Biochemist: How does a nanobody grip a surface that mixes glutamates with hydrophobic side chains and exposed backbone? That is the problem at this site on an OB domain-containing protein from Thermofilum.

The target: MVEYVVDAFLKVKPEEVSPENILAEGPNYYLAIEWKGVILKARKLCVVGFVGEIRVRGRFTDVLVKSGEPYVTVRIWEERSRILEQTRVAEGAPVKVMGVLRVFRENPYITPVILRKVDSRYLEYFHRRMVEERDSIASYVRKLSGE

The starting nanobody: QVQLVESGGGLVQAGDSLRLSCAASGRTSSPHGMGWFRQALGKEREFVAVISWSGDSTYYTDSVKGRFTISRDNAKNTVYLQMNSLKPEDTAVYYCARPRLLYRDLVGPEEFYAYWGQGTQVTVSS

Predicted starting complex, target first:
Amino acid sequence: MVEYVVDAFLKVKPEEVSPENILAEGPNYYLAIEWKGVILKARKLCVVGFVGEIRVRGRFTDVLVKSGEPYVTVRIWEERSRILEQTRVAEGAPVKVMGVLRVFRENPYITPVILRKVDSRYLEYFHRRMVEERDSIASYVRKLSGE
Amino acid sequence: QVQLVESGGGLVQAGDSLRLSCAASGRTSSPHGMGWFRQALGKEREFVAVISWSGDSTYYTDSVKGRFTISRDNAKNTVYLQMNSLKPEDTAVYYCARPRLLYRDLVGPEEFYAYWGQGTQVTVSS
Repeated sequence: MVEYVVDAFLKVKPEEVSPENILAEGPNYYLAIEWKGVILKARKLCVVGFVGEIRVRGRFTDVLVKSGEPYVTVRIWEERSRILEQTRVAEGAPVKVMGVLRVFRENPYITPVILRKVDSRYLEYFHRRMVEERDSIASYVRKLSGE
Repeated sequence: QVQLVESGGGLVQAGDSLRLSCAASGRTSSPHGMGWFRQALGKEREFVAVISWSGDSTYYTDSVKGRFTISRDNAKNTVYLQMNSLKPEDTAVYYCARPRLLYRDLVGPEEFYAYWGQGTQVTVSS
């Protein structure tokens, strides 16, 4: 099956950011999404979901985000605390997260570049765009491998 | 939901051969290695063999080198353990396992494995 590194923020579901989908390849970690005969590999991720638990820890805050089960952990390091202050997220809020995949002790999390509130109707639109974008990328990749 | 099912165990005589199979379901195209482990009665589970996704890299515990061969058929989602020149000390329940993450490289330590089959008994009589 053809593997392709997506050099952009790949739209994914929170539940897809889980250990069984993390590809470890030398020093690198990717989220691996199998889609229509192609494995899409991404380090930059975009997710939407509802804020669950917010856990303040010493040097970072974890915001759990879900659209089903399980959550994805969004980790905001202390030096980037303005993201939380500006967004004022609360439990139950629908949010969009754009960030970088990280892995610690085999547990994936996202370090956000953007965390913002969205309208709850945006979630369905996001999922439609996610499918359309995956279809487009997979089609392009299959044509390249056919050469 | 990864599920692993071992088969091919049984009762054999010393010097005999057996071929174990490990059929995987759920994720069928994932680029990850697989491992075989075994546990004899009253002992801790021990590493036997591991294989990379491509099948090009393998690694064996010392006691089975030259006698056992791990292989895989990715089209069938199946990993095999060919066991030749069996000895009574090879008597154990044999487990196949998949790592928690999709490690493309070989992974030997048991703590990296999260998905385990039910096991298949191999008994080697003298």

Structural biologist: The structures and binding effects here all come from computation, with nothing measured. Numbering runs sequentially along each chain, not by an antibody scheme. Substitutions are in the binder, and the parent is the best design so far.

Biochemist: Take P31→Y in CDR1 and F112→R in CDR3. The proline touches target L23, the phenylalanine target E106. Does this mutant weaken or strengthen the predicted association?

Structural biologist: Strengthens it, and it becomes the parent. Y31 rests on target I39, while R112 only grazes E106. Binder W53 also reaches I39 and binder Y115 hydrogen-bonds to target E20, though binder S29 leaves target M1. Covering I39 may help, but neither substitution is isolated.

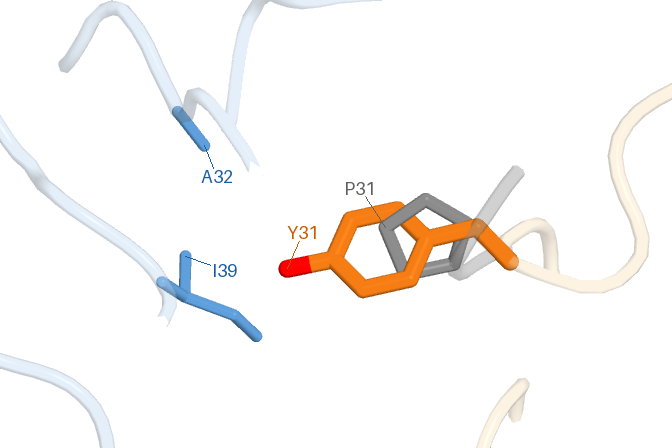
P31→Y near target A32 and I39, with the old binder overlaid on the new pose; old side chains are gray, new ones orange and target residues blue. These views use one predicted model apiece and draw its polar contacts as dashes; the text goes by what most predictions agree on, which may be fewer bonds.

Biochemist: In CDR3, L101 nestles among target P19, I22, Y29 and E106, and R104 forms salt bridges with target E3 and E25. Assume L101→F and R104→S. Is binding predicted to drop?

Structural biologist: Yes, sharply. F101 keeps those neighbors and adds target V103. S104 retains a backbone hydrogen bond to target A24 but loses the salt bridges, a plausible cost on this acidic patch.

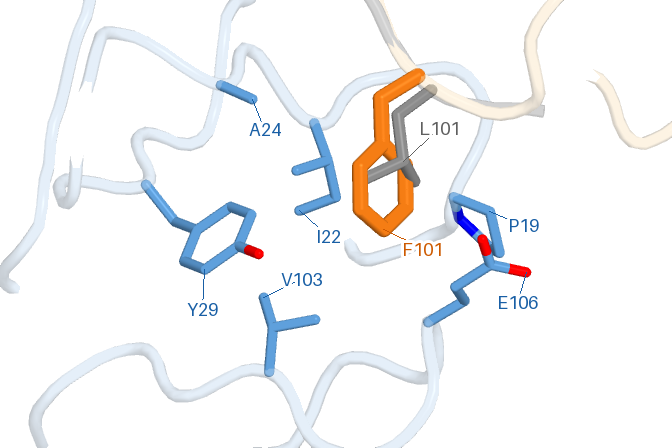
L101→F with target P19, I22, Y29, V103 and E106.

Biochemist: Now L101→I with Y103→T, in CDR3. The tyrosine lies against target A24 and hydrogen-bonds to E106. Better, worse or a tie?

Structural biologist: Predicted worse. I101 misses target Y29, and T103 only brushes target L23 and A24, apparently too short to reach E106. Binder R104 loses its backbone bond to A24, although binder R112 gains a salt bridge with E106.

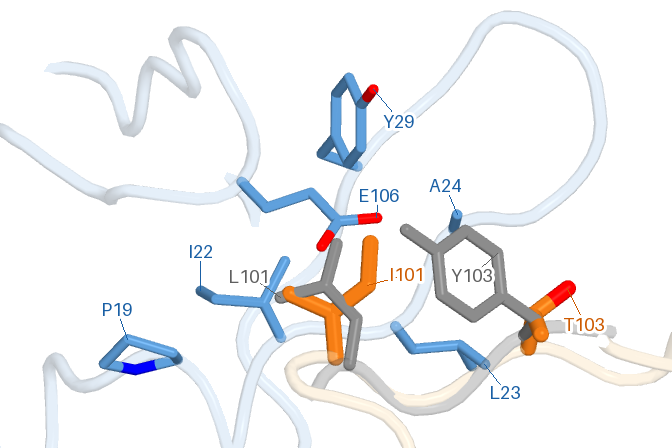
L101→I and Y103→T with target P19, I22, A24, Y29 and E106.

Biochemist: R100, also in CDR3, leans on target P19 and E106. Does R100→A with L101→F bind more tightly than the parent?

Structural biologist: No, predicted binding is much weaker. A100 hardly reaches the target, while F101 again adds target V103. Losing a long, positive side chain beside E106 could hurt, as could the ring's bulk.

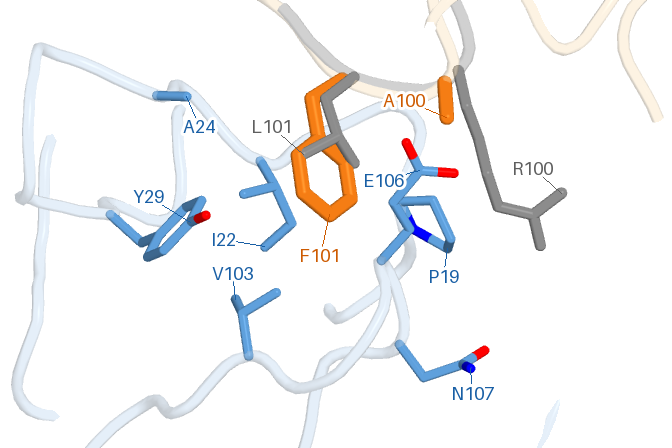
R100→A and L101→F with target P19, I22, V103 and E106.

Biochemist: H32 in CDR1 hydrogen-bonds to the backbone of target E20. L102 in CDR3 touches target N21, I22 and L23, pairing its backbone with I22 and A24. What do H32→D and L102→G do to the association?

Structural biologist: Weaken it, the model says. D32 has no lasting contact, perhaps repelled by E20. G102 keeps the backbone pairing but loses the side-chain contacts. Binder Y31 gains target E3 and L23, evidently without compensating.

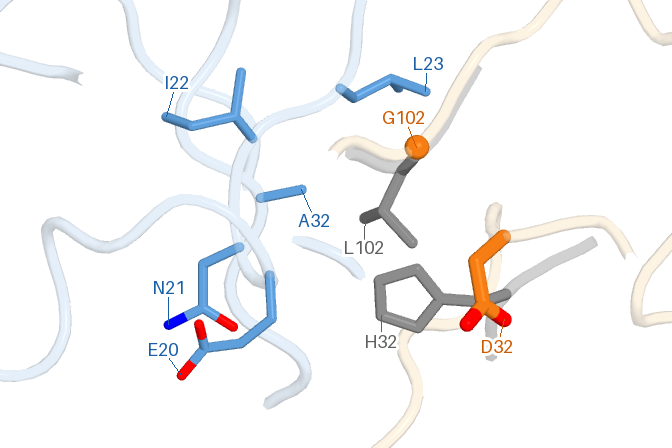
H32→D and L102→G with target E20, N21, I22 and L23.

Biochemist: Suppose Y31→L and L101→Y, changing the residues against target I39 and in the P19 pocket. Does predicted binding fall?

Structural biologist: Yes, steeply. The model cannot place this mutant reliably, so contacts offer no explanation. Tyrosine may be too large or polar for that pocket.

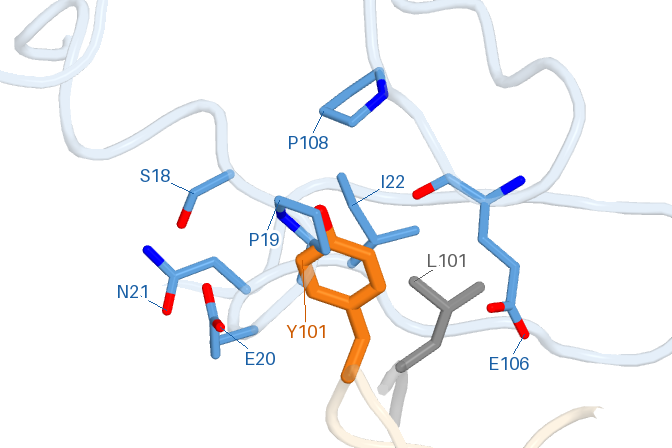
L101→Y, overlaid on the parent's pose, with target P19, I22 and E106.

Biochemist: Y103→D and R104→Y replace the partners of target E106, E3 and E25. How would you tag that mutant?

Structural biologist: Much worse in the prediction, with no trustworthy pose. Adding a negative charge and removing a positive one plausibly clashes with those glutamates.

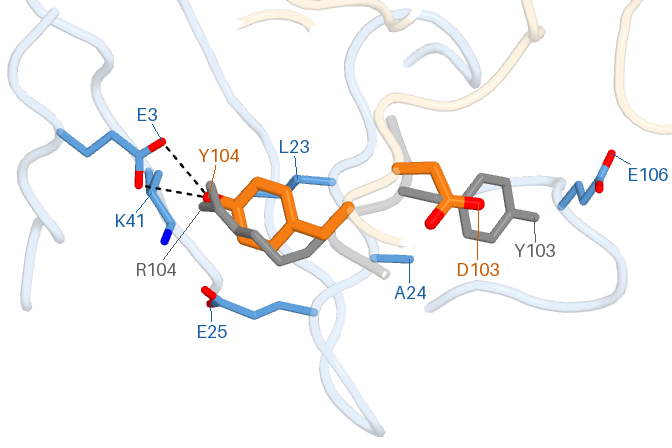
Y103→D and R104→Y with target E3, E25, K41 and E106.

Biochemist: Pair Y103→T with R112→F. The tyrosine bonds to target E106, which the arginine just skims. Is binding tighter?

Structural biologist: No, it is predicted to be far weaker. T103 has no stable contact, and F112 also skims E106. Binder R104 again loses its backbone bond to A24, while binder T28 and R98 find target E20's backbone. Both threonine mutants suggest that Y103 helps seat the loop.

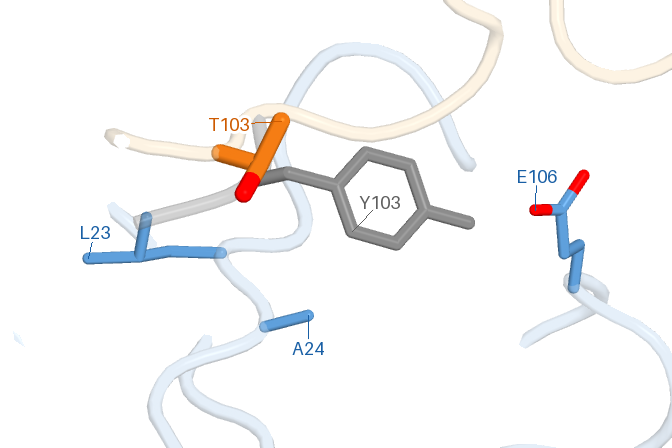
Y103→T with target L23, A24 and E106.

Biochemist: L101→V alters the pocket residue, and D105→G a CDR3 residue with no persistent target contact. Stronger or weaker?

Structural biologist: Much weaker, as modelled. V101 loses target Y29, and G105 makes no steady contact either. Binder W53 also leaves I39. Valine may underfill the pocket, or glycine may loosen the loop.

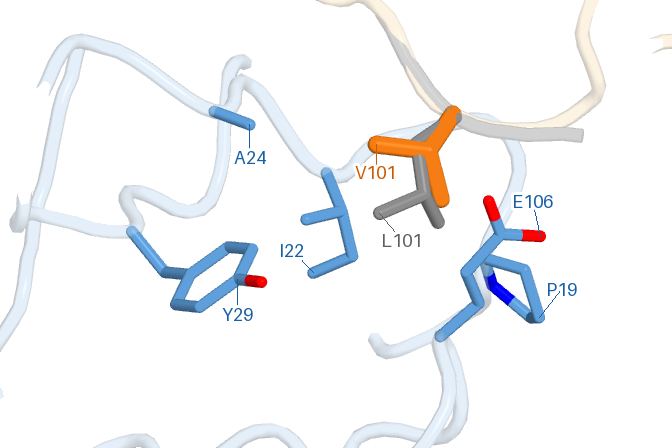
L101→V with target P19, I22, Y29 and E106.

Biochemist: Assume L102→Q and R104→S, changing the leucine along target N21 to L23 and the arginine bridging E3 and E25. Is a drop expected?

Structural biologist: Yes, a drop is expected. Q102 keeps the backbone pairing and L23, and adds a hydrogen bond to target E20's backbone. Binder R98 gains a salt bridge with E20. But S104 forfeits the arginine's salt bridges, which may outweigh those gains.

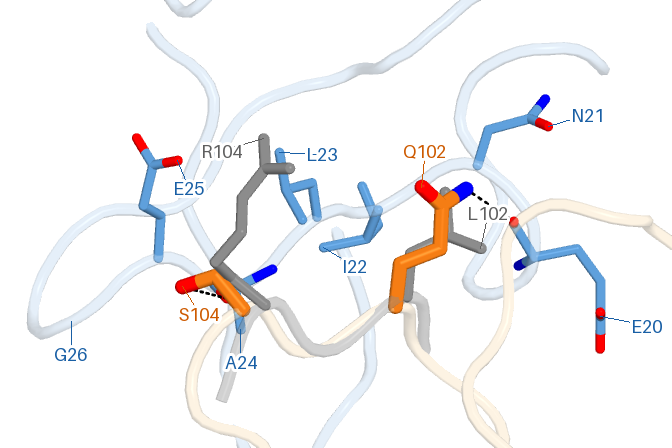
L102→Q and R104→S with target E20, I22, L23, A24 and E25.

Biochemist: R100→G removes the side chain against target P19 and E106, and D105→F replaces the unengaged aspartate. Better, worse or level?

Structural biologist: Predicted far worse, and the docking is too uncertain to read contacts from. Either substitution might disturb the shape of CDR3.

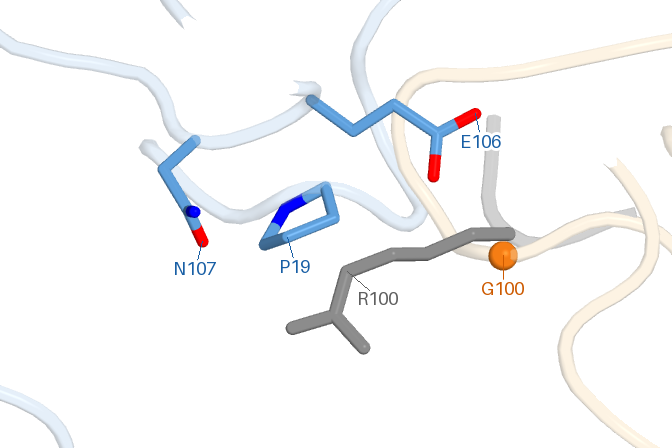
R100→G, overlaid on the parent's pose, with target P19, E106 and N107.

Biochemist: What about Y31→F, at target I39, with L101→H, in the pocket? Tighter than the parent?

Structural biologist: No, computed binding is weaker. F31 keeps I39 and adds target M1. H101 hydrogen-bonds to P19's backbone but loses Y29. A polar ring probably suits this largely hydrophobic pocket less well.

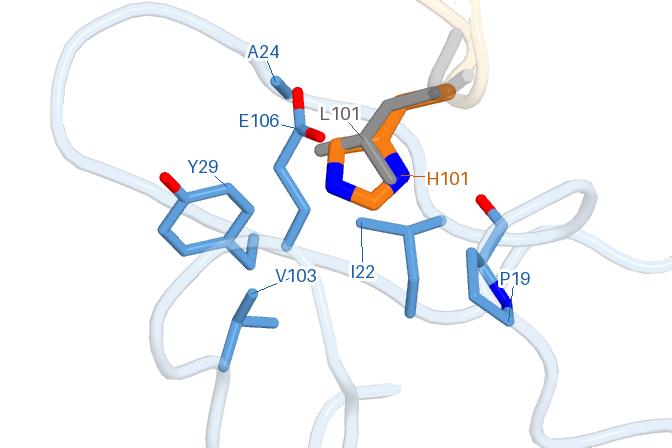
L101→H with target P19, I22, Y29 and E106.

Biochemist: R100→Q changes the contact with target P19 and E106, and L102→G the one with N21, I22 and L23. Which way does the association move?

Structural biologist: It weakens in the model. Q100 keeps P19 but loses E106, and G102 holds on by backbone alone. Binder R98 gains a salt bridge with E20, but binder W53 leaves I39. Reduced side-chain contact is a likely cause.

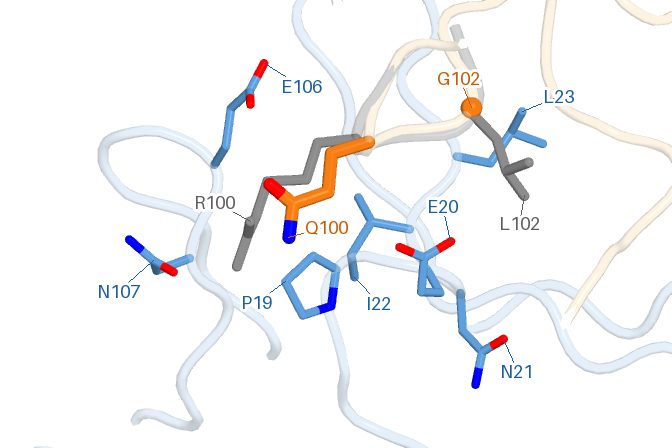
R100→Q and L102→G with target P19, I22, L23 and E106.

Biochemist: Suppose L101→I in the pocket and L102→N along target N21 to L23. Is binding predicted to drop?

Structural biologist: No, it is predicted to rise, and this becomes the parent. I101 keeps all the leucine's neighbors, this time including Y29. N102 retains L23 and the backbone pairing, adding hydrogen bonds to the backbones of target E20 and I22, though binder Y115 loses E20. The short amide seems well matched to that exposed backbone, but the credit belongs to the pair.

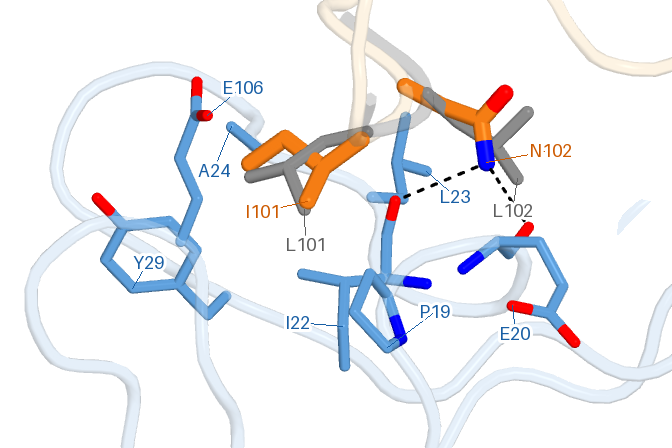
L101→I and L102→N with target P19, E20, I22, L23 and Y29.

Biochemist: Y103 still bonds to target E106, and R104 to E3 and E25. Your tag for Y103→V with R104→F?

Structural biologist: Far worse by prediction, with no dependable pose. Neither new side chain can hydrogen-bond to a glutamate, which may be why.

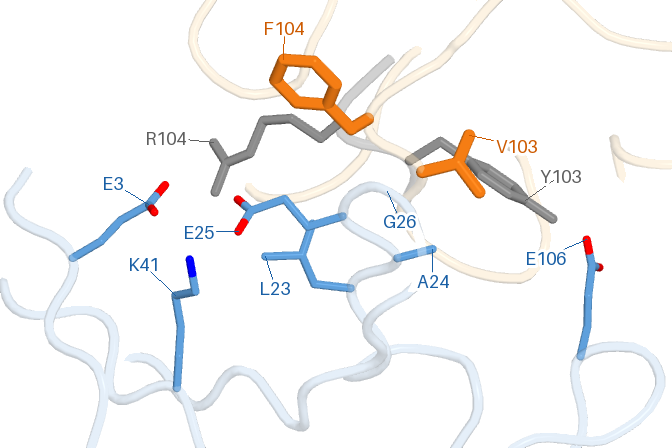
Y103→V and R104→F with target E3, A24, E25 and E106.

Biochemist: Which design is best overall?

Structural biologist: The one carrying P31→Y, L101→I, L102→N and F112→R. It is predicted to bind far better than the start, with a confidently modelled interface.

Its sequence: QVQLVESGGGLVQAGDSLRLSCAASGRTSSYHGMGWFRQALGKEREFVAVISWSGDSTYYTDSVKGRFTISRDNAKNTVYLQMNSLKPEDTAVYYCARPRINYRDLVGPEERYAYWGQGTQVTVSS

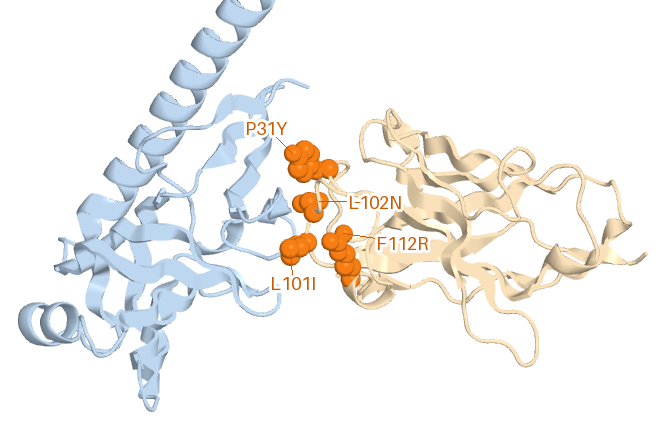
The whole final complex, target pale blue and binder pale orange, with side chains that differ from the start as orange spheres.

Biochemist: So what does this target want?

Structural biologist: The predictions favor a CDR3 whose backbone pairs with target I22 and A24, with binder positions 100 to 104 carrying the interface. They favor arginine at 100 beside P19 and E106, isoleucine or leucine at 101 reaching Y29, and asparagine at 102 bonding to exposed backbone. Tyrosine suits 103, bonding to E106, and arginine suits 104, bridging E3 and E25 despite nearby target K41. Binder Y31 and W53 cover target I39.

They disfavor rings or valine at 101, glycine at 102, new acids near the glutamates, and replacing R100, Y103 or R104. Since substitutions come in pairs, each individual preference remains an inference.